Client: The target is an HNH endonuclease family protein from Campylobacter lari: MTTYATDNNHHSFIPLDANIQIEHVLPIKYKEYNWDEIFTEDEREDWTNALANLTLISMRKNVQALNYDFARKKEIYANKDKILTCYTITQDIIHNYTEWNTNSLEKRKKELIEKISNILSI

The starting design is a 69-residue minibinder: QDLREEFSKFLFKFFSNAFAGVLQRKRDLEAAGASPAEVKRKARRQLEEIDDLLKEEFKKFEARRRRRQ

Structure prediction before any mutation:
């Protein structure tokens, strides 16, 4: 059983614990950049730790992205000098989403379910 | 920080185990003779319910973390 092949529709293999961290696009610490104007408390409880709100980035990018609004997070994820090291599931976020709200999360949940179903042949 | 790393390890382990569980469900249904359509429907439903399972496991993770402080 390959734990890395089934996690978040990533690159082929991502070892646990390396310099790879799980990034919350809607951050846990939501107040500094007004994420609470976009998401209600109930919506944050539903979505903050949901699969659709999680992606993979390097530890360096994770420290840089902190709690910024979505536009700034996308710039950090893309890291114009190092775009080639961006993970496929993170590239999808950069390329396919202009804003990050509950509609975005519903859409991404469906997309991730389809991708994972294909990987698992279900 | 230690909290972020601990939480990331928890999430990696949780999703790895959850996806492995969906695969095992598929295999068990196939072994029981379920039709391909039934296998897909039931395994996909379990996949769609993973976020609900995470909410429950996160409560256990937080409780364990507080005991170690």

Where does it sit?

Consultant: Binder helix 1 lies against target strand residues I22, L54 and L56 and continues toward I116 and L120. Helix 2 runs from the target's terminal I122, past I113, to the loop at N49 and A50. All structures and outcomes here are computed, not measured.

Client: What does F to W at position 12 do?

Consultant: Predicted binding is about the same. On helix 1, F12 contacts target L16, I22 and L56. The larger ring keeps I22 and L56 but loses L16, and binder F7 loses target H24. The start remains the incumbent, the best design so far, on which each step builds.

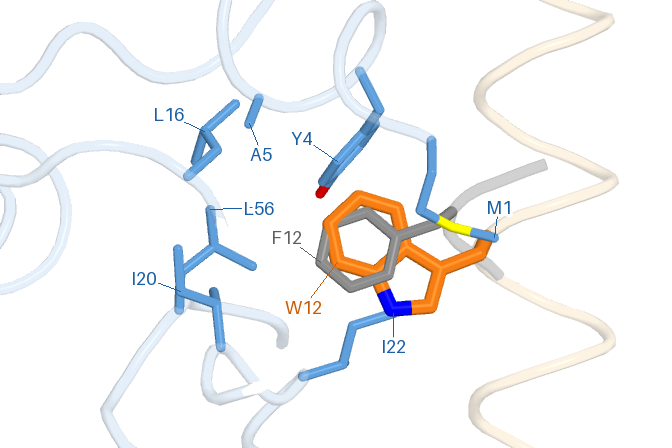
F to W at position 12, with the old side chain gray, the new one orange, and target residues including L16, I22 and L56 blue. Here and below, any dashes link polar atoms that lie close in one sampled model; only those that persist from model to model count as bonds in the text.

Client: And K to Y at position 40?

Consultant: That is a predicted loss, so K40 stays. Both side chains reach target I122 from helix 2, so the contacts don't explain it. Possibly lysine's charge suits the target's chain end.

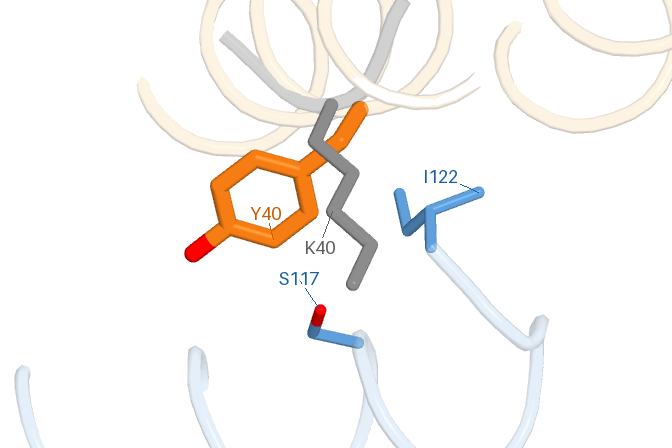
K to Y at position 40, near target S117 and I122.

Client: What about R to Q at position 4?

Consultant: Predicted affinity hardly moves. R4, early in helix 1, only grazes target Q21, N62 and L66. Glutamine finds no lasting partner, though binder F12 picks up target I20. The incumbent stands.

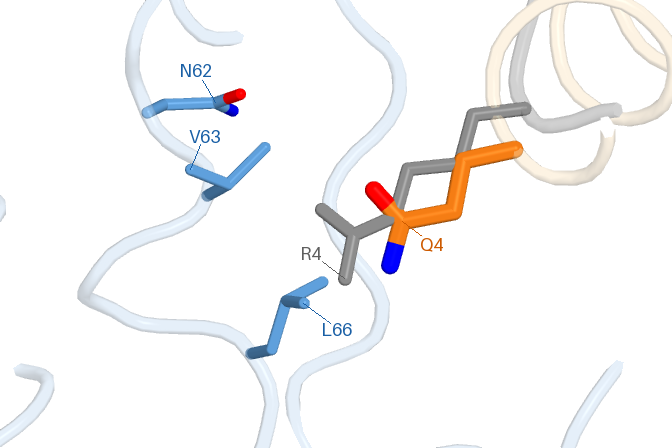
R to Q at position 4, with target N62, V63 and L66.

Client: How does A to I at position 43 fare?

Consultant: It is computed to be neutral and is not kept. Either residue meets target I122 from helix 2. Binder E48 and D51 gain polar contacts with target K109, and binder K26 replaces V22 against target L120, without evident net benefit.

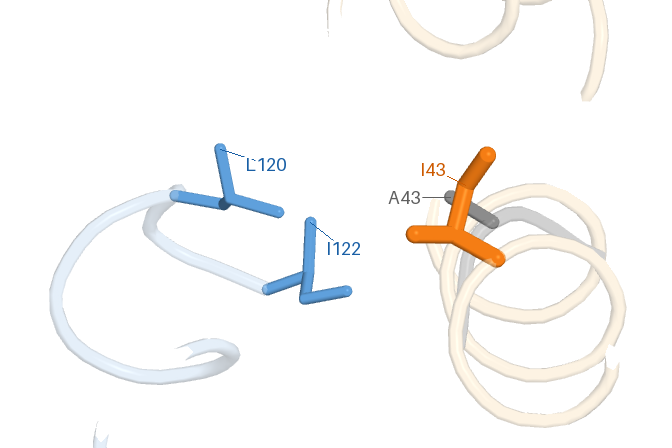
A to I at position 43, beside target L120 and I122.

Client: And S to T at position 8?

Consultant: There is little predicted change, so serine stays. This helix 1 position trades a hydrogen bond to target Q21 for packing against target I22, and the two may roughly cancel.

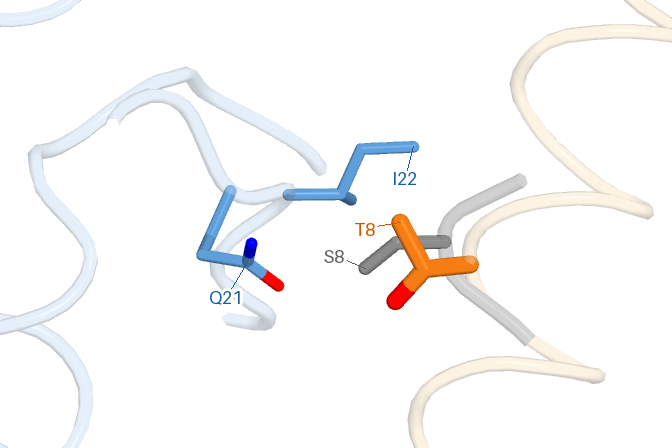
S to T at position 8, with target Q21 and I22.

Client: What happens with F to E at position 19?

Consultant: Predicted affinity decreases, and the edit is dropped. On helix 1, F19 rests against target I116. Glutamate instead touches target T3 and L120 and hydrogen-bonds to the T3 backbone, while binder D51 gains a salt bridge to target K109. These apparently cannot repay putting a charge where a ring covers hydrophobic surface.

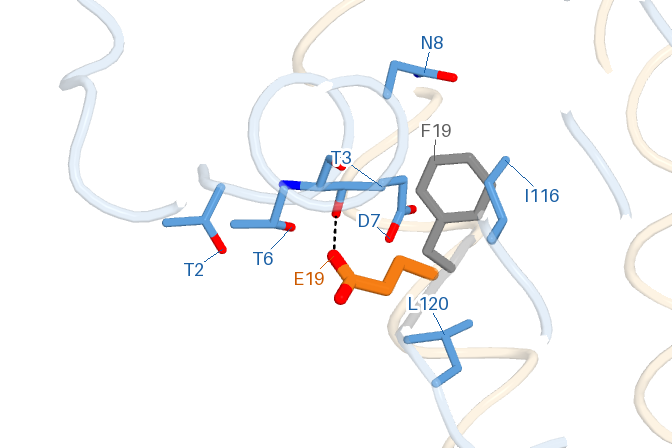
F to E at position 19, with target T3, I116 and L120.

Client: What about E to N at position 5?

Consultant: Modelled binding stays level, and so the incumbent stays too. Both residues merely brush target Q21 from helix 1, suggesting that the negative charge contributes little.

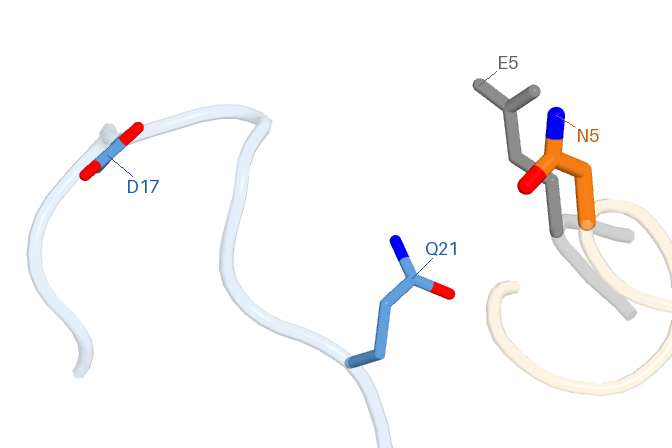
E to N at position 5, near target D17 and Q21.

Client: And E to R at position 5?

Consultant: The prediction is again neutral. Arginine skims target M59 as well as Q21, but engages neither firmly. Tolerance of a charge reversal fits a peripheral position. E5 is retained.

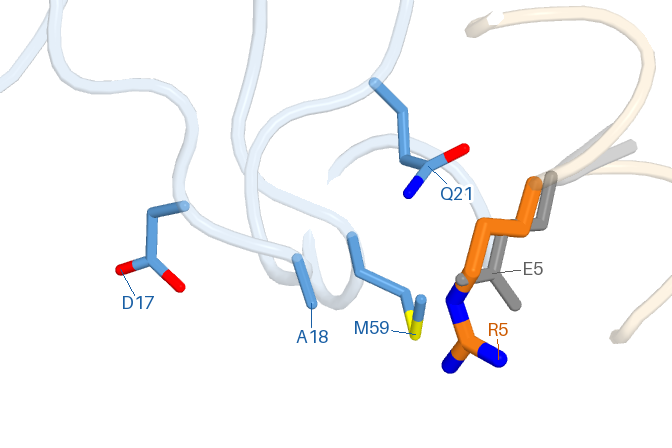
E to R at position 5, near target D17, Q21 and M59.

Client: What does F to R at position 15 do?

Consultant: It brings a large predicted loss and is discarded. F15, midway along helix 1, nestles against target L51 and L54. Arginine keeps L51 and contacts target Y4, with a hydrogen bond, but gives up L54. The likely cost is burying a charge among leucines that suit a nonpolar ring.

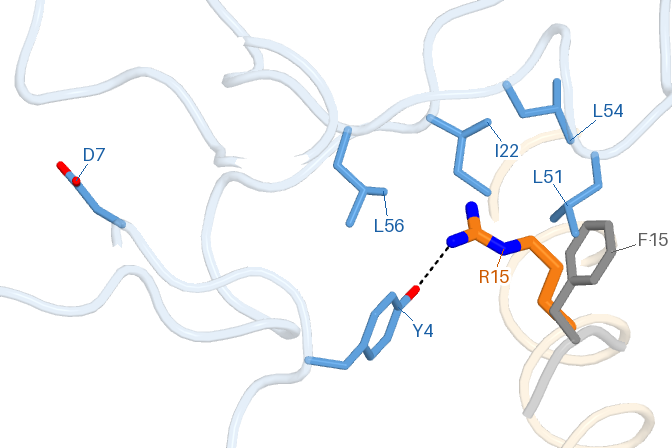
F to R at position 15, with target Y4, L51 and L54.

Client: How about E to M at position 48?

Consultant: Predicted affinity is essentially unchanged. Both side chains lean on target I113 from helix 2, perhaps through their similar carbon stems. Binder F19 adds a contact with target N8, but the incumbent holds.

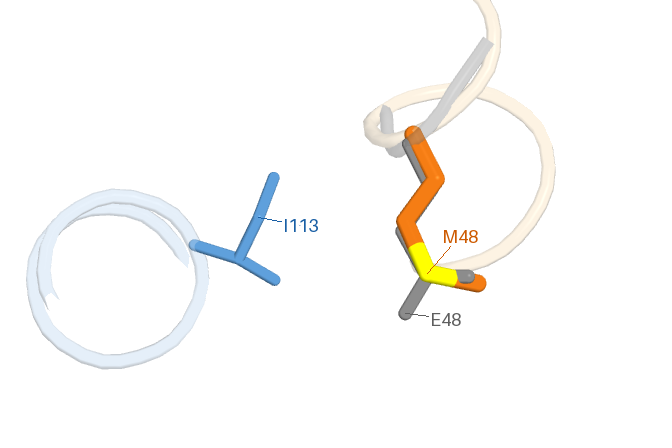
E to M at position 48, beside target I113.

Client: And D to V at position 51?

Consultant: This step is computed to be strongly unfavorable, so D51 stays. On helix 2, aspartate touches target A50 and hydrogen-bonds to the backbone of target L51. Valine's side chain cannot make that bond, a plausible cause, but the variant cannot be placed reliably, so its contacts are unknown.

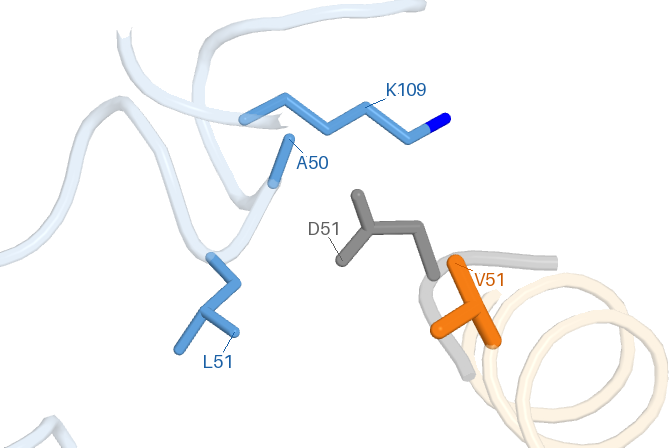
D to V at position 51, with the variant overlaid on the incumbent's pose near target A50, L51 and K109.

Client: What about A to V at position 20?

Consultant: It makes no appreciable predicted difference and is not adopted. Neither residue has a consistent target partner at this helix 1 position, so the added bulk seems to go unused.

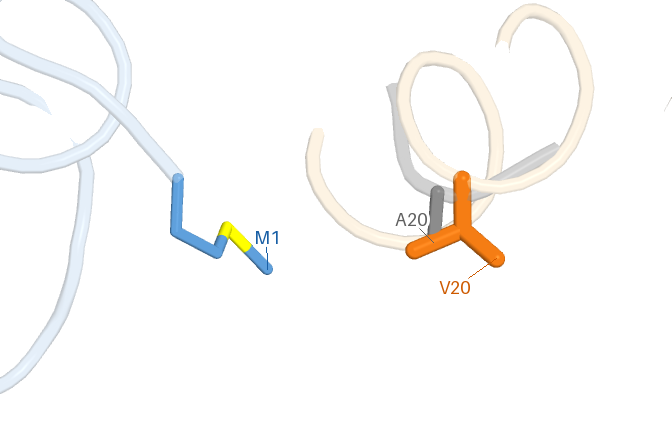
A to V at position 20, with target M1.

Client: And A to F at position 20?

Consultant: Computed binding is much the same here too. Even the ring finds no stable contact, while binder F12 loses target I22 and L56. Alanine remains.

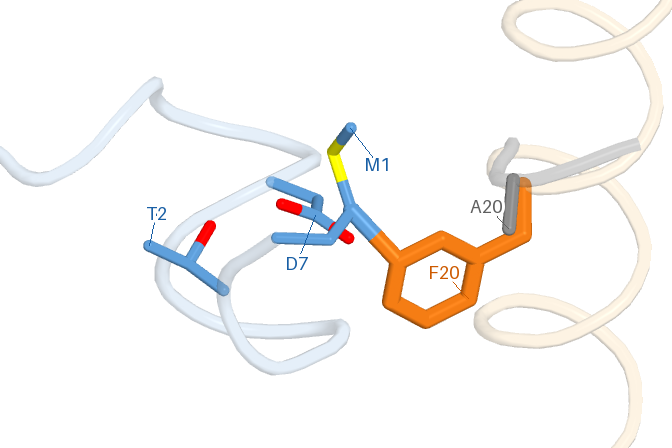
A to F at position 20, with target M1, T2 and D7.

Client: How does E to D at position 57 fare?

Consultant: It is predicted to be neutral, leaving the incumbent in place. Neither acid engages the target from this part of helix 2. Neighboring binder F58 gains a contact with target N49, to no clear effect.

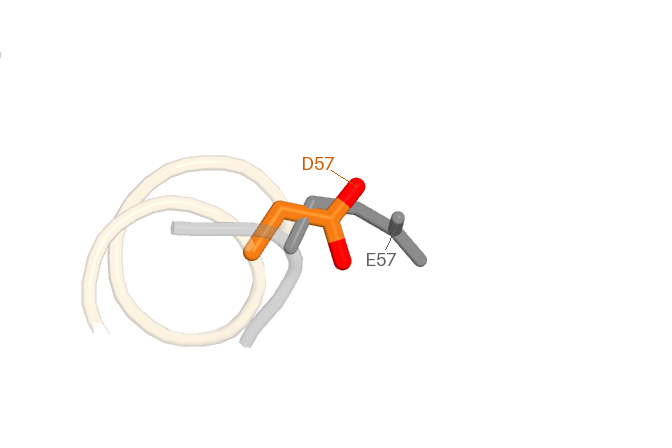
E to D at position 57, with no target residue close enough to draw.

Client: What does F to R at position 7 do?

Consultant: Predicted affinity increases, and this becomes the incumbent. On helix 1, F7 contacts target H24, I28 and N49, whereas arginine keeps only I28. Elsewhere, binder R4 meets target L66, binder F58 meets target N49, and binder K59 forms a salt bridge with target E45. The benefit may come from that wider adjustment, or from a flexible, charged side chain suiting this partly polar patch.

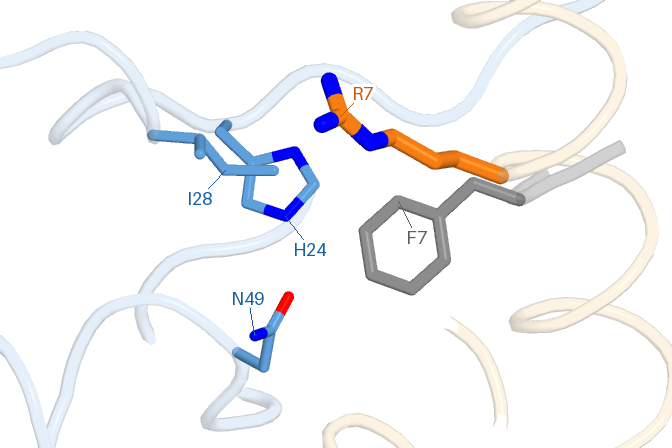
F to R at position 7, with target H24, I28 and N49.

Client: With R7 in place, what about S to D at position 8?

Consultant: Modelled affinity holds about even, so S8 stays. In the incumbent, serine touches target Q21 and hydrogen-bonds to the target I22 backbone. Aspartate preserves that bond, which may explain the tolerance, and shifts its packing to I22. Binder R4 loses target L66.

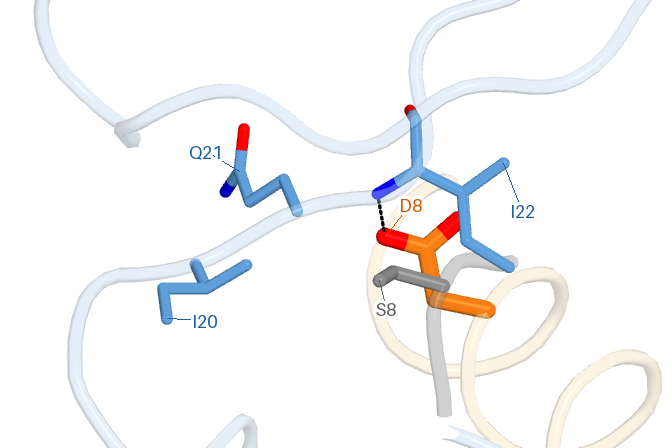
S to D at position 8, with target I20, Q21 and I22.

Client: And F to V at position 58?

Consultant: Predicted binding is comparable, and the edit is not carried forward. Valine still reaches target N49 from helix 2, so that contact seems not to need a ring. The salt bridge between binder K59 and target E45 disappears at little apparent cost.

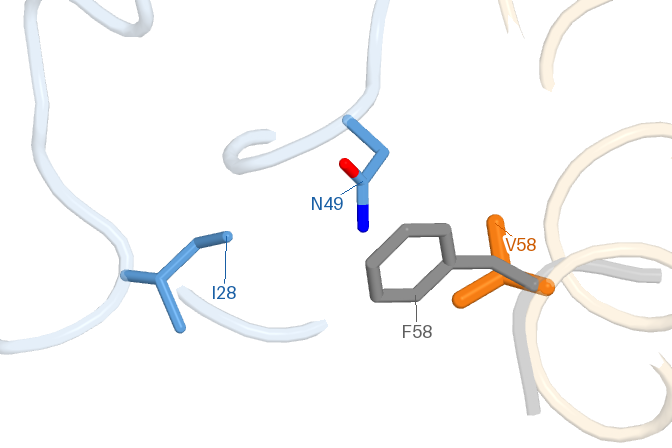
F to V at position 58, near target I28 and N49.

Client: What happens with L to K at position 54?

Consultant: The modelled interface deteriorates, so leucine stays. Binder L54, on helix 2, lies against target N49. Lysine keeps that contact and adds a hydrogen bond to the N49 backbone. Binder R4 swaps target L66 for a hydrogen bond to N62, and binder L11 gains target L54. Partly burying lysine's charge may cost more than these additions return.

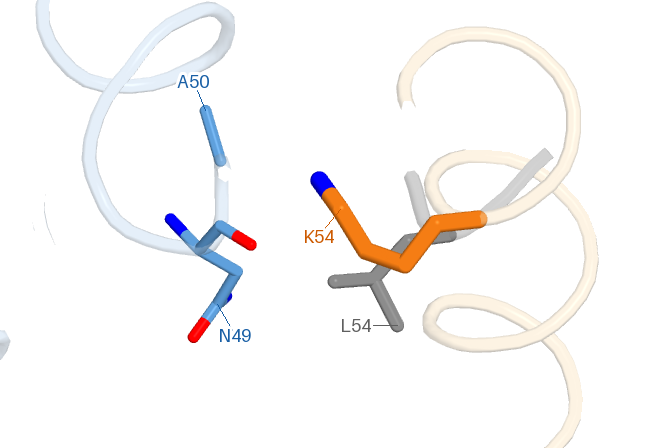
L to K at position 54 of the binder, beside target N49 and A50.

Client: How about L to F at position 11?

Consultant: It is predicted to improve binding and joins R7 in the incumbent. On helix 1, leucine contacts target I22. Phenylalanine keeps I22 and extends to target H24, N49 and L54, plausibly filling space that leucine leaves open. Binder S8 also gains packing with target I22, while binder R4 loses target L66.

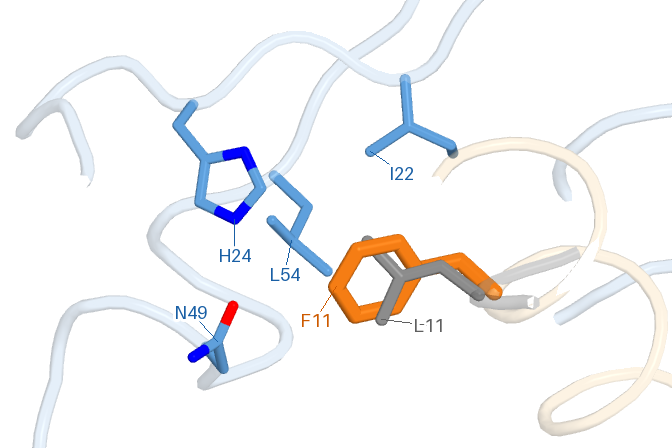
L to F at position 11, with target I22, H24, N49 and L54.

Client: Which design is best overall?

Consultant: The one carrying F to R at position 7 and L to F at position 11. It shows a large predicted gain over the start, and its interface is modelled with confidence.

Its sequence is: QDLREERSKFFFKFFSNAFAGVLQRKRDLEAAGASPAEVKRKARRQLEEIDDLLKEEFKKFEARRRRRQ

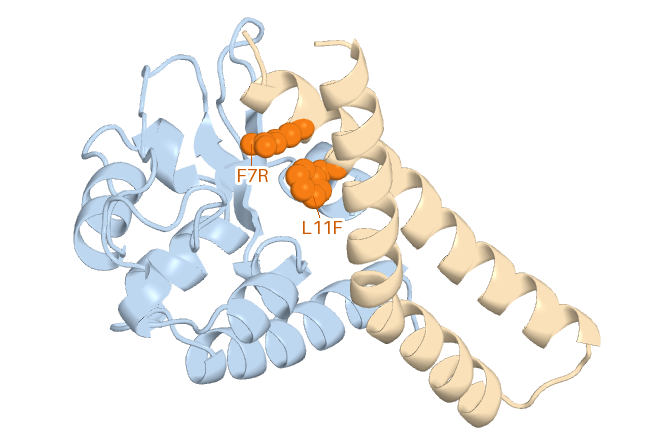
The whole final complex, with the target pale blue, the binder pale orange, and the changed side chains R7 and F11 as orange spheres.

Client: So what does this target want from a binder?

Consultant: The predictions favor an aromatic face on helix 1: F11 against target I22, H24, N49 and L54, F15 against target L51 and L54, and F19 against target I116. Position 12 accepts either F or W. Beside target I28, they prefer arginine to phenylalanine at position 7, and the benefit of F11 is seen only with that arginine present, since it is untested alone.

On helix 2, they favor D51 for its apparent hold on the target L51 backbone, leucine over lysine at position 54, and lysine over tyrosine at position 40. Binder R44, K55 and K59 pair with target acids E114, D46 and E45, though none is edited directly.

The edits tried at binder positions 4, 5, 8, 20, 43, 48, 57 and 58 make little predicted difference. The ones to avoid most are valine at 51 and arginine at 15, followed by glutamate at 19, lysine at 54 and tyrosine at 40. Each of those charged replacements gains a hydrogen bond yet lowers predicted affinity, so the predictions favor keeping positions 15, 19 and 54 hydrophobic.